# Mutating a nanobody against a DUF4258 protein

The nanobody covered a surface where the end of a helix turns into a strand, flanked by further helices, neighbouring strands and the target's N-terminal loop. Exposed backbone lay there among hydrophobic and charged side chains. The target was a DUF4258 domain-containing protein from Pseudomonadota, possibly a single domain of it. Every structure and binding outcome here was predicted by computation, not measured.

Target sequence: MKPSATYTMHATQRMHERGITQAHTQIVLKYGEINCDSYVLNQKNTQKTIHDLQKNCRKATPSQQASLQHDLKILKQILDKGGVVVVEYNNAVLTCYNFNSHKRRKNYHR

Starting nanobody: DVQLQESGGGLVQAGGSLRLSCAASGSSSSFDNSGWWRQAPGKEREFVARIIIFGNKYLADSVKGRFTISIDSAENTLALQMNRLKPEDTAVYYCFAREYAAYWGQGTQVTVSS

Predicted starting complex, target first:
Amino acid sequence: MKPSATYTMHATQRMHERGITQAHTQIVLKYGEINCDSYVLNQKNTQKTIHDLQKNCRKATPSQQASLQHDLKILKQILDKGGVVVVEYNNAVLTCYNFNSHKRRKNYHR
Amino acid sequence: DVQLQESGGGLVQAGGSLRLSCAASGSSSSFDNSGWWRQAPGKEREFVARIIIFGNKYLADSVKGRFTISIDSAENTLALQMNRLKPEDTAVYYCFAREYAAYWGQGTQVTVSS
Repeated sequence: MKPSATYTMHATQRMHERGITQAHTQIVLKYGEINCDSYVLNQKNTQKTIHDLQKNCRKATPSQQASLQHDLKILKQILDKGGVVVVEYNNAVLTCYNFNSHKRRKNYHR
Repeated sequence: DVQLQESGGGLVQAGGSLRLSCAASGSSSSFDNSGWWRQAPGKEREFVARIIIFGNKYLADSVKGRFTISIDSAENTLALQMNRLKPEDTAVYYCFAREYAAYWGQGTQVTVSS
């Protein structure tokens, strides 16, 4: 049985406040750079991820291409937000925040 | 359920090399989104490397240029080639794979003597 991702009440509140959807968090978990419990898609690595997926999509099966097009759509939204950080521990999303808030990163780790 | 098993750890002198392997079992197992973490005694787990099909490879700054992550399609295994090992690399190394959630292996000990 495949476990579903869980979201704490805190994470759900932060998602609502910050305009971060479950789709955003799942894409950050899938493609993000990992630093401790944080998964990070900043502007640089989001742009690189978009480029790599677009370059490699011709190698993908039709089923994989549909999934890649979905991921690309969400990645572009993440890029437009300036990046997203997701904190996950024991397969639970604890919090998330927009990366462009780097002056306030310490205040948003919660 | 996915079960992961690491191998290839051991004792090596500083400057040496080791190759870790991770094998998966289960009906839907793959290493399309997978990687390695390590944990030294008394420290929190530290990210080492991650590989994502069609996407990025990530390496921790402390191992860039020394470690290489790869997937062996023929054997369906994840590999971590570790070169120019340092005593600071001494840790238990865990492989992980992510489908919806992350799954972890039991770990393999790497000890680098000076």

Residues are numbered sequentially along each chain, not by an antibody scheme. In the starting model, the binder's Arg50 hydrogen-bonded to the backbone of target Leu29, Lys30 and Gly32, while framework Trp37 and Phe47 lay against target Ile34. In the CDR3 loop, Arg98 formed a salt bridge with target Glu88. Each candidate was compared with the parent sequence, the best design up to that point.

## I52L

With I52L, the nanobody was expected to be a weaker binder, and the mutation was dropped. Ile52 in CDR2 rested against target Tyr31, as did leucine, but the binder's Tyr58 lost contact with target Glu33. Leucine has the same volume with a different branch point, which may have disturbed the local fit, though the contacts say little about why.

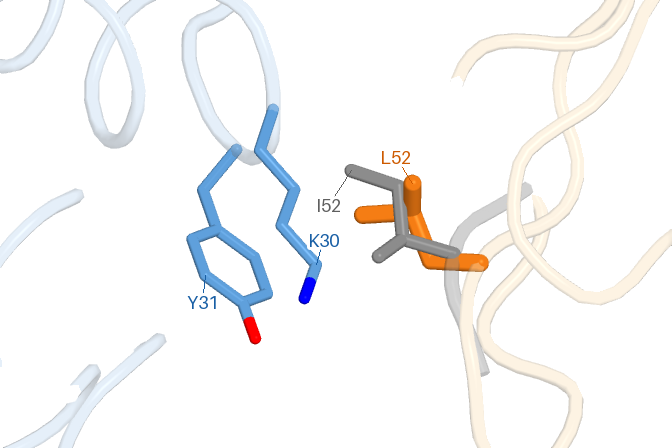
I52L is shown near target Lys30 and Tyr31, with the old side chain gray, the new one orange and target residues blue. Each close-up shows one of several predicted models, with close polar atoms joined by dashes; a bond that most other predictions lack is treated as absent in the text.

## N56H

N56H was expected to bind about as well as the parent sequence and was not kept. The binder's Asn56, in CDR2, had hydrogen-bonded to target Thr49. Histidine instead leaned on target Lys48 and hydrogen-bonded to Asp52, while binder Phe54 exchanged target Ala60 and Gln64 for Leu53. These looked like even trades.

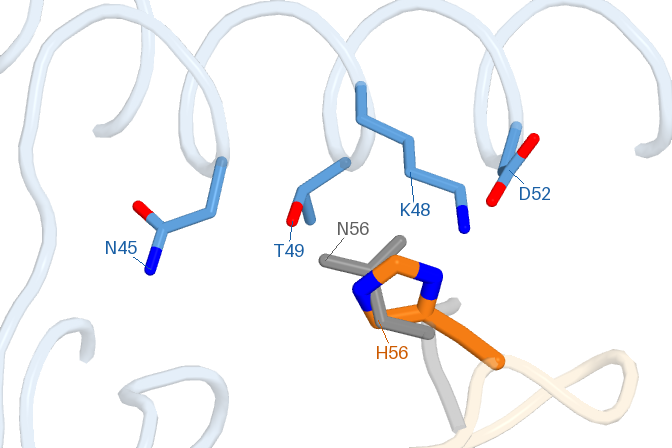
N56H is shown with target Asn45, Lys48, Thr49 and Asp52.

## Y58Q

The Y58Q candidate was expected to be a stronger binder and became the parent sequence. Tyr58 in CDR2 had hydrogen-bonded to the backbone of target Tyr31 and covered Gly32 and Glu33. Glutamine stayed against Glu33 but hydrogen-bonded to the backbone of Ile34, a natural partner for a slender side chain ending in an amide.

The nanobody also settled into a different position. Framework Arg45 gained a salt bridge with target Asp37, a hydrogen bond to the Glu88 backbone and contact with Tyr89. Binder Phe54 left target Ala60 and Gln64, and Arg98 lost its hydrogen bond to target Tyr39. The benefit may have owed as much to this repositioning as to glutamine's own bond.

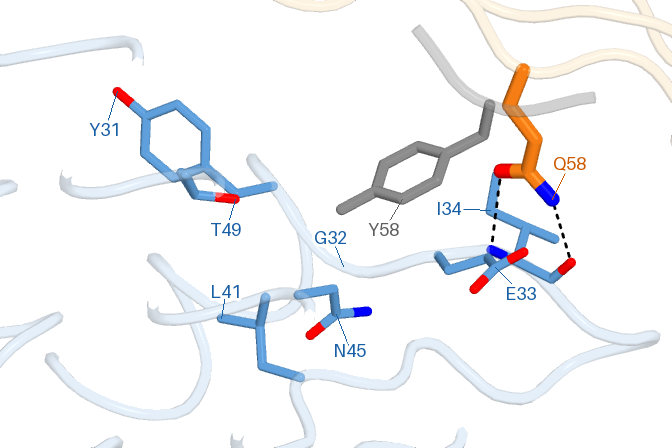
Y58Q is shown with target Tyr31, Gly32, Glu33, Ile34, Leu41, Asn45 and Thr49.

## Q58H

Q58H gave a candidate expected to be a weaker binder, so glutamine stayed. Histidine only grazed target Tyr31 and Glu33 and made no bond to the Ile34 backbone. Binder Arg45 also lost its bond to the target's Glu88 backbone. Links from binder Arg98 to target Tyr39 and from Glu99 to target Lys2 did not make up for this. A rigid ring probably could not place its polar atoms where glutamine did.

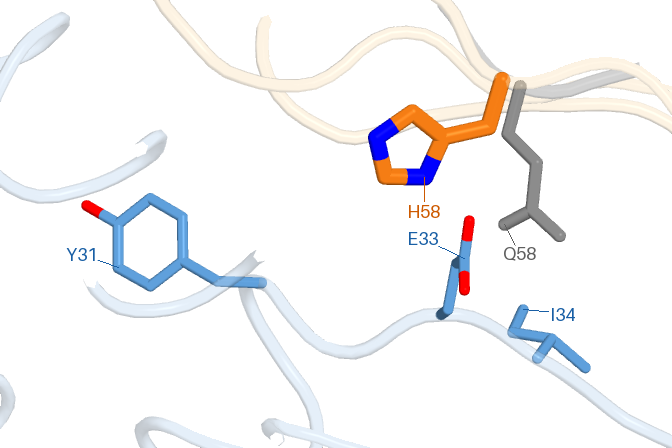
Q58H is shown with target Tyr31, Glu33 and Ile34.

## I53P + A101R

Together, I53P + A101R were expected to make a stronger binder, and both entered the parent sequence. In CDR2, Ile53 had touched target Tyr31, whereas proline met both Lys30 and Tyr31. In CDR3, Ala101 had only skimmed the target, while the longer arginine lay against target Ser4 and Asn91. Binder Arg98 regained its bond to target Tyr39, and Arg45 lost its bond to the Glu88 backbone. Proline may have stiffened its loop and arginine may have filled a gap, but neither could be credited alone.

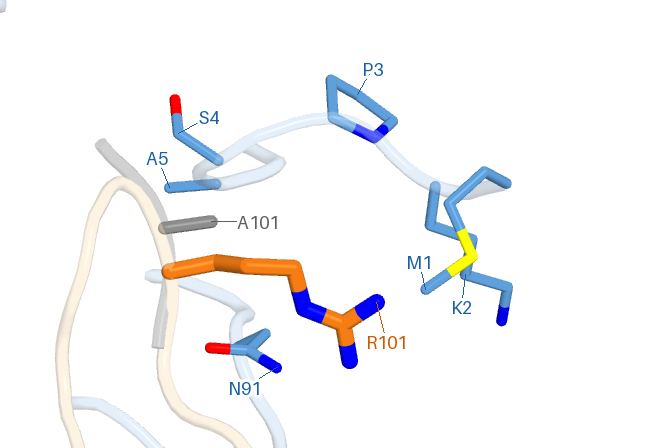
A101R is shown with target Met1, Lys2, Pro3, Ser4, Ala5 and Asn91.

## N56H

On this parent sequence, N56H was expected to leave binding about the same and was set aside. The binder's Asn56 now only brushed target Lys48 and Asp52, and histidine brushed just Lys48. Neither seemed long enough to engage that helix firmly.

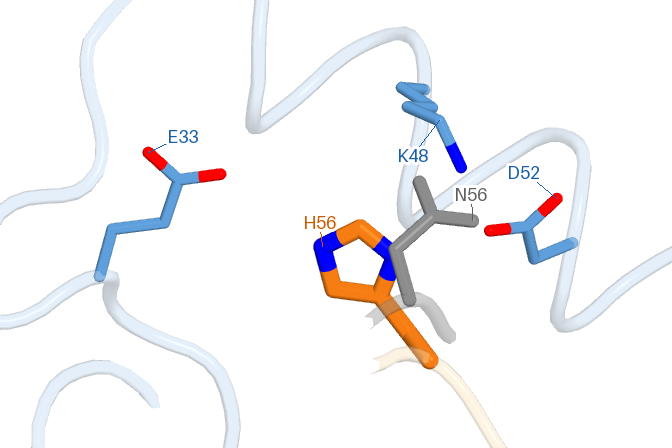
N56H is shown with target Glu33, Lys48 and Asp52.

## N56R

A stronger binder was expected from N56R, which joined the parent sequence. Where asparagine had made only glancing contact, arginine lay along target Lys48, hydrogen-bonded to Thr49 and the Tyr31 backbone, and formed a salt bridge with Asp52. Its length and its charged tip, which can donate hydrogen bonds in several directions, probably let it span a space that asparagine and histidine could not.

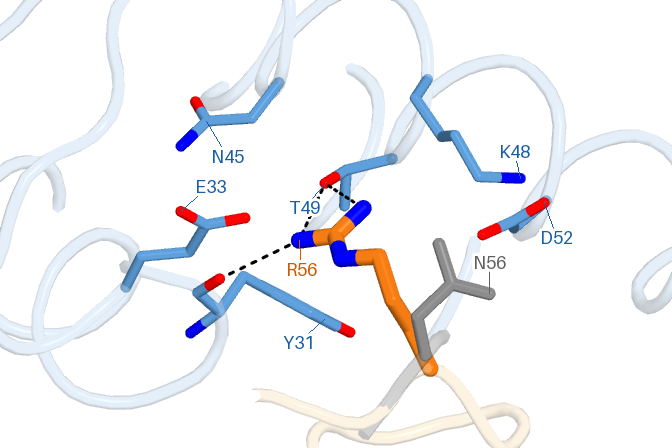
N56R is shown with target Tyr31, Glu33, Asn45, Lys48, Thr49 and Asp52.

## S28D + Y100G

S28D + Y100G was expected to be neither a stronger nor a weaker binder, and neither mutation was kept. Position 28 in CDR1 had no lasting contact as serine or aspartate. In CDR3, glycine gave up the packing of Tyr100 against target Lys2. Neighbouring Arg101, however, moved against target Pro3 and made a backbone-to-backbone hydrogen bond with it, perhaps offsetting the lost ring.

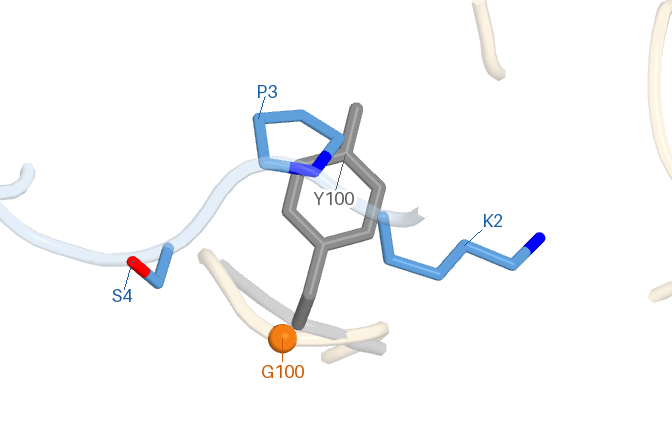
Y100G is shown with target Lys2, Pro3 and Ser4.

## P53G

P53G was expected to produce a weaker binder, so proline remained. Glycine lost proline's contacts with target Lys30 and Tyr31. Binder Phe54 also came away from Tyr31, and Arg56 lost its salt bridge to target Asp52. Removing the ring probably both emptied a packing site and loosened CDR2. This supported proline over glycine, without settling whether it had improved on isoleucine.

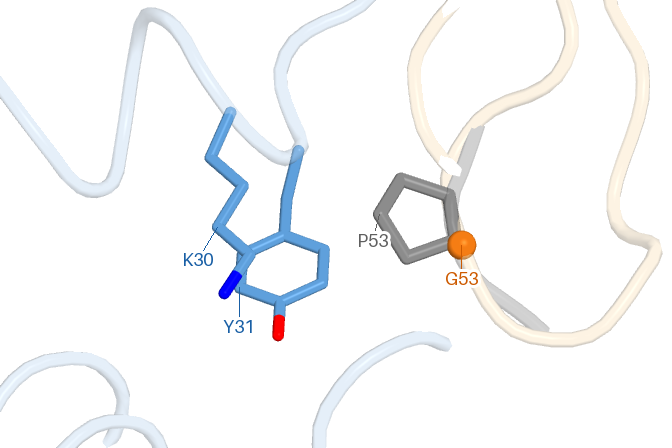
P53G is shown with target Lys30 and Tyr31.

## E99R

For E99R, expected binding was about unchanged, and the parent sequence stood. Neither glutamate nor arginine held a contact from this CDR3 position, which probably explains why reversing the charge mattered so little. Binder Arg56 lost its salt bridge with target Asp52, suggesting that its value did not rest on that bridge alone.

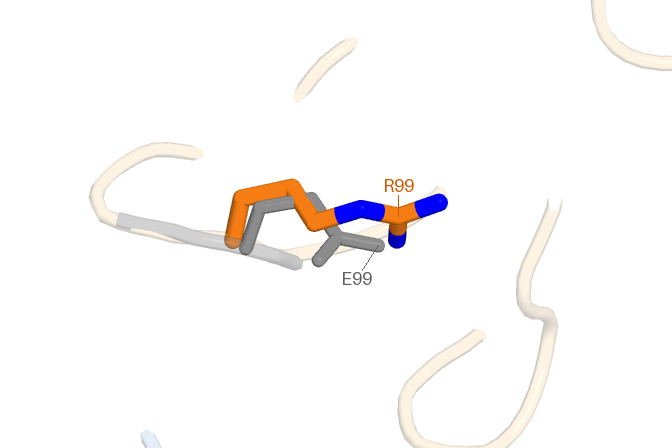
E99R is shown, with no target residue near enough to draw.

## K57I + E99R

The pair K57I + E99R was expected to bind much like the parent sequence and was not adopted. Although it sat between two contacting CDR2 residues, position 57 did not engage the target as lysine or isoleucine, and position 99 stayed out of contact. Again, the bridge from binder Arg56 to target Asp52 vanished at no evident cost.

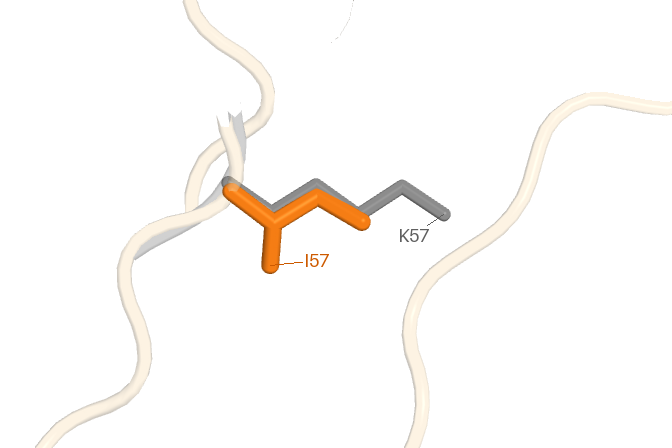
K57I is shown, with no target residue within drawing range.

## Y100F

Y100F was expected to be an equally good binder, and tyrosine was retained. Phenylalanine lay against target Lys2 just as tyrosine had. An aromatic ring can rest along the hydrocarbon part of a lysine without a hydroxyl, so that group apparently added little.

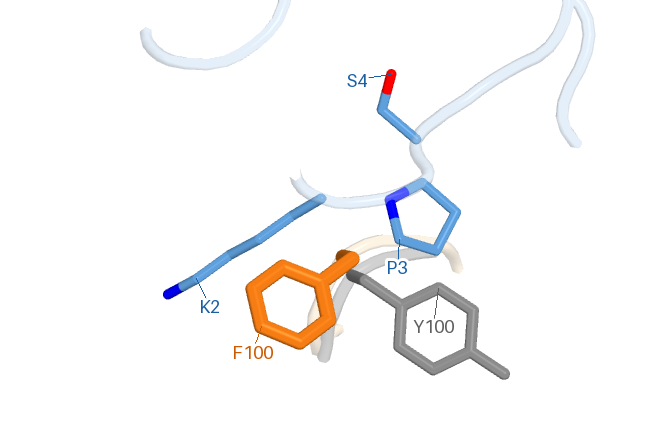
Y100F is shown with target Lys2, Pro3 and Ser4.

## S28D + K57I

No real change in binding was expected from S28D + K57I, and both were left out. One added a negative charge to CDR1 and the other removed a positive charge from CDR2, but neither position held on to the target before or after.

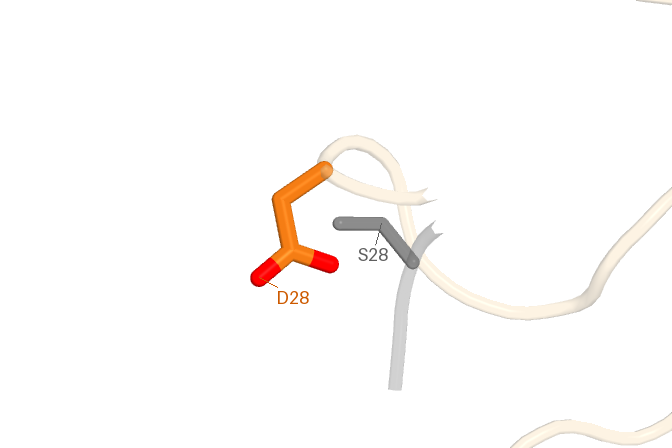
S28D is shown, with no target residue close enough to include.

## R56S + Q58I

The R56S + Q58I candidate was expected to be a far weaker binder and was discarded. Serine hydrogen-bonded to target Asp52 but lost arginine's contacts with Tyr31, Lys48 and Thr49. Isoleucine, whose side chain cannot hydrogen-bond, lost glutamine's link to the Ile34 backbone and merely skirted target Tyr31, Gly32 and Glu33. Binder Arg50 also left target Tyr39, and Phe54 left Tyr31. Losing both long polar side chains probably undid much of CDR2's grip, though the cost could not be divided between them.

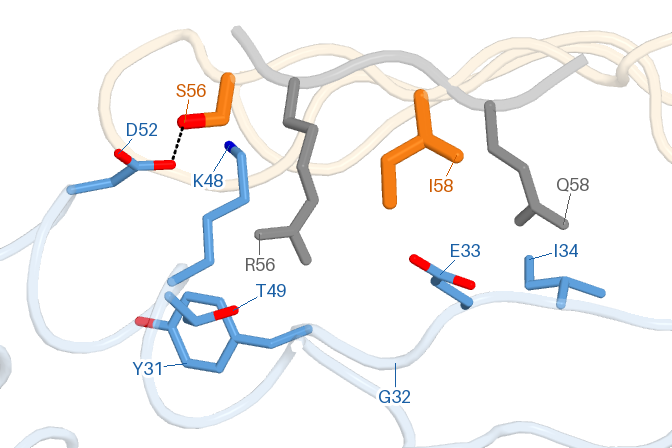
R56S and Q58I are shown with target Tyr31, Gly32, Glu33, Ile34, Lys48, Thr49 and Asp52.

## I52K

I52K was expected to match the parent sequence as a binder and was not carried forward. Lysine kept isoleucine's contact with target Tyr31 and added a hydrogen bond to its backbone. Binder Arg56 moved closer against target Asp52 but lost its bond to Thr49, and Phe54 left Tyr31. The extra hydrogen bond, which leucine could not offer, may have balanced the disturbance to these neighbours.

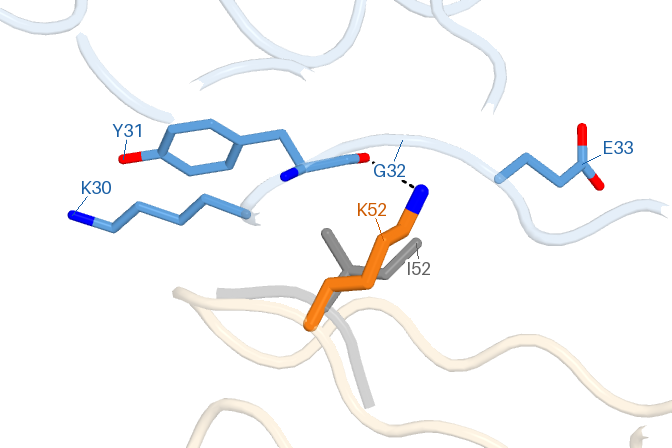
I52K is shown with target Lys30, Tyr31, Gly32 and Glu33.

## S28D

Alone, S28D was expected to make no appreciable difference to binding, so serine stayed. Neither side chain engaged the target from this part of CDR1, leaving the new charge without a partner across the interface.

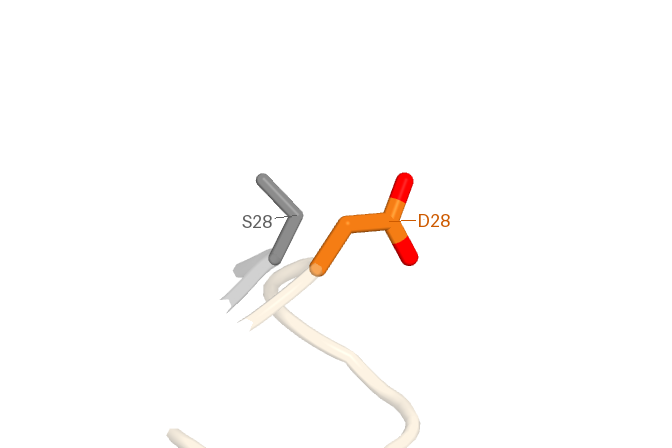
S28D is shown without target residues, as none lies close enough.

## Y100G

By itself, Y100G was expected to give a comparable binder and was not kept. Tyrosine's packing against target Lys2 gave way to faint contact with Lys2, Pro3 and Ser4. Binder Arg101 again met target Pro3 and bonded to it backbone to backbone. This tied the rearrangement to glycine, whose flexibility may have allowed it.

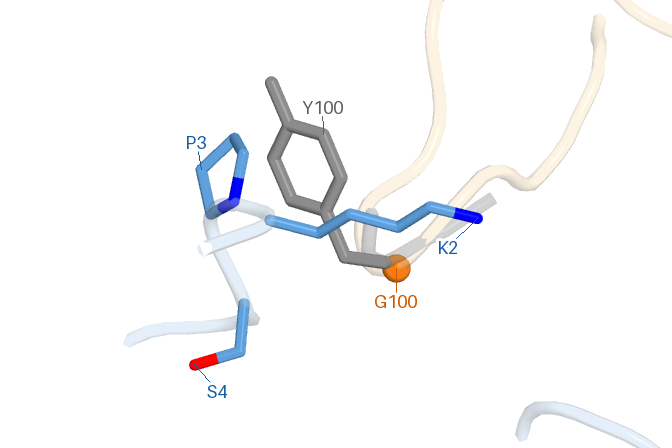
Y100G is shown with target Lys2, Pro3 and Ser4.

## S28D + F31L

With S28D + F31L, expected binding stayed level, and the parent sequence was unchanged. Neither CDR1 position made a persistent contact before or after, so the added charge and the smaller hydrophobic side chain apparently fell outside the interface.

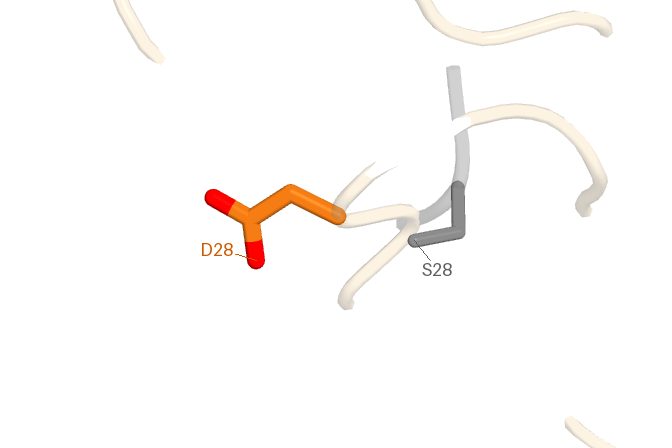
S28D is shown, with no target residue nearby to draw.

## The resulting design

The best design carried I53P + N56R + Y58Q + A101R. It was expected to be a far stronger binder than the starting nanobody, and its interface was predicted with confidence.

Final nanobody: DVQLQESGGGLVQAGGSLRLSCAASGSSSSFDNSGWWRQAPGKEREFVARIIPFGRKQLADSVKGRFTISIDSAENTLALQMNRLKPEDTAVYYCFAREYRAYWGQGTQVTVSS

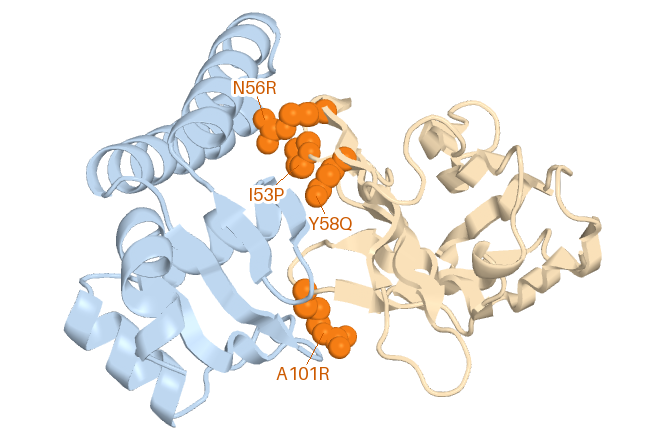
The whole final complex is shown with the target pale blue, the binder pale orange and the side chains that differ from the start as orange spheres.

## What this target wants from a binder

The predictions favored a CDR2 fitted closely around the target's Leu29 to Ile34 stretch. Binder position 58 did best with glutamine, a flexible polar side chain that reached the Ile34 backbone. Position 56 did best with arginine, long enough to link the target's Tyr31 backbone with Lys48, Thr49 and Asp52. Position 53 suited proline against target Lys30 and Tyr31, while position 52 accepted isoleucine or lysine beside Tyr31. Arg101 met target Asn91, although its benefit was never separated from that of Pro53.

Other binder residues supported the final model but were never mutated. Asn33 and Arg50 bonded to target backbone, Trp37 and Phe47 covered Ile34, Phe54 met Tyr31, Leu53 and Leu68, and Arg45 and Arg98 paired with Asp37 and Glu88, respectively.

The predictions argued against leucine at binder position 52, glycine at 53, a ring at 58, and serine at 56 combined with isoleucine at 58. The substitutions tried at 28, 31, 57, 99 and 100 were tolerated but brought no predicted gain.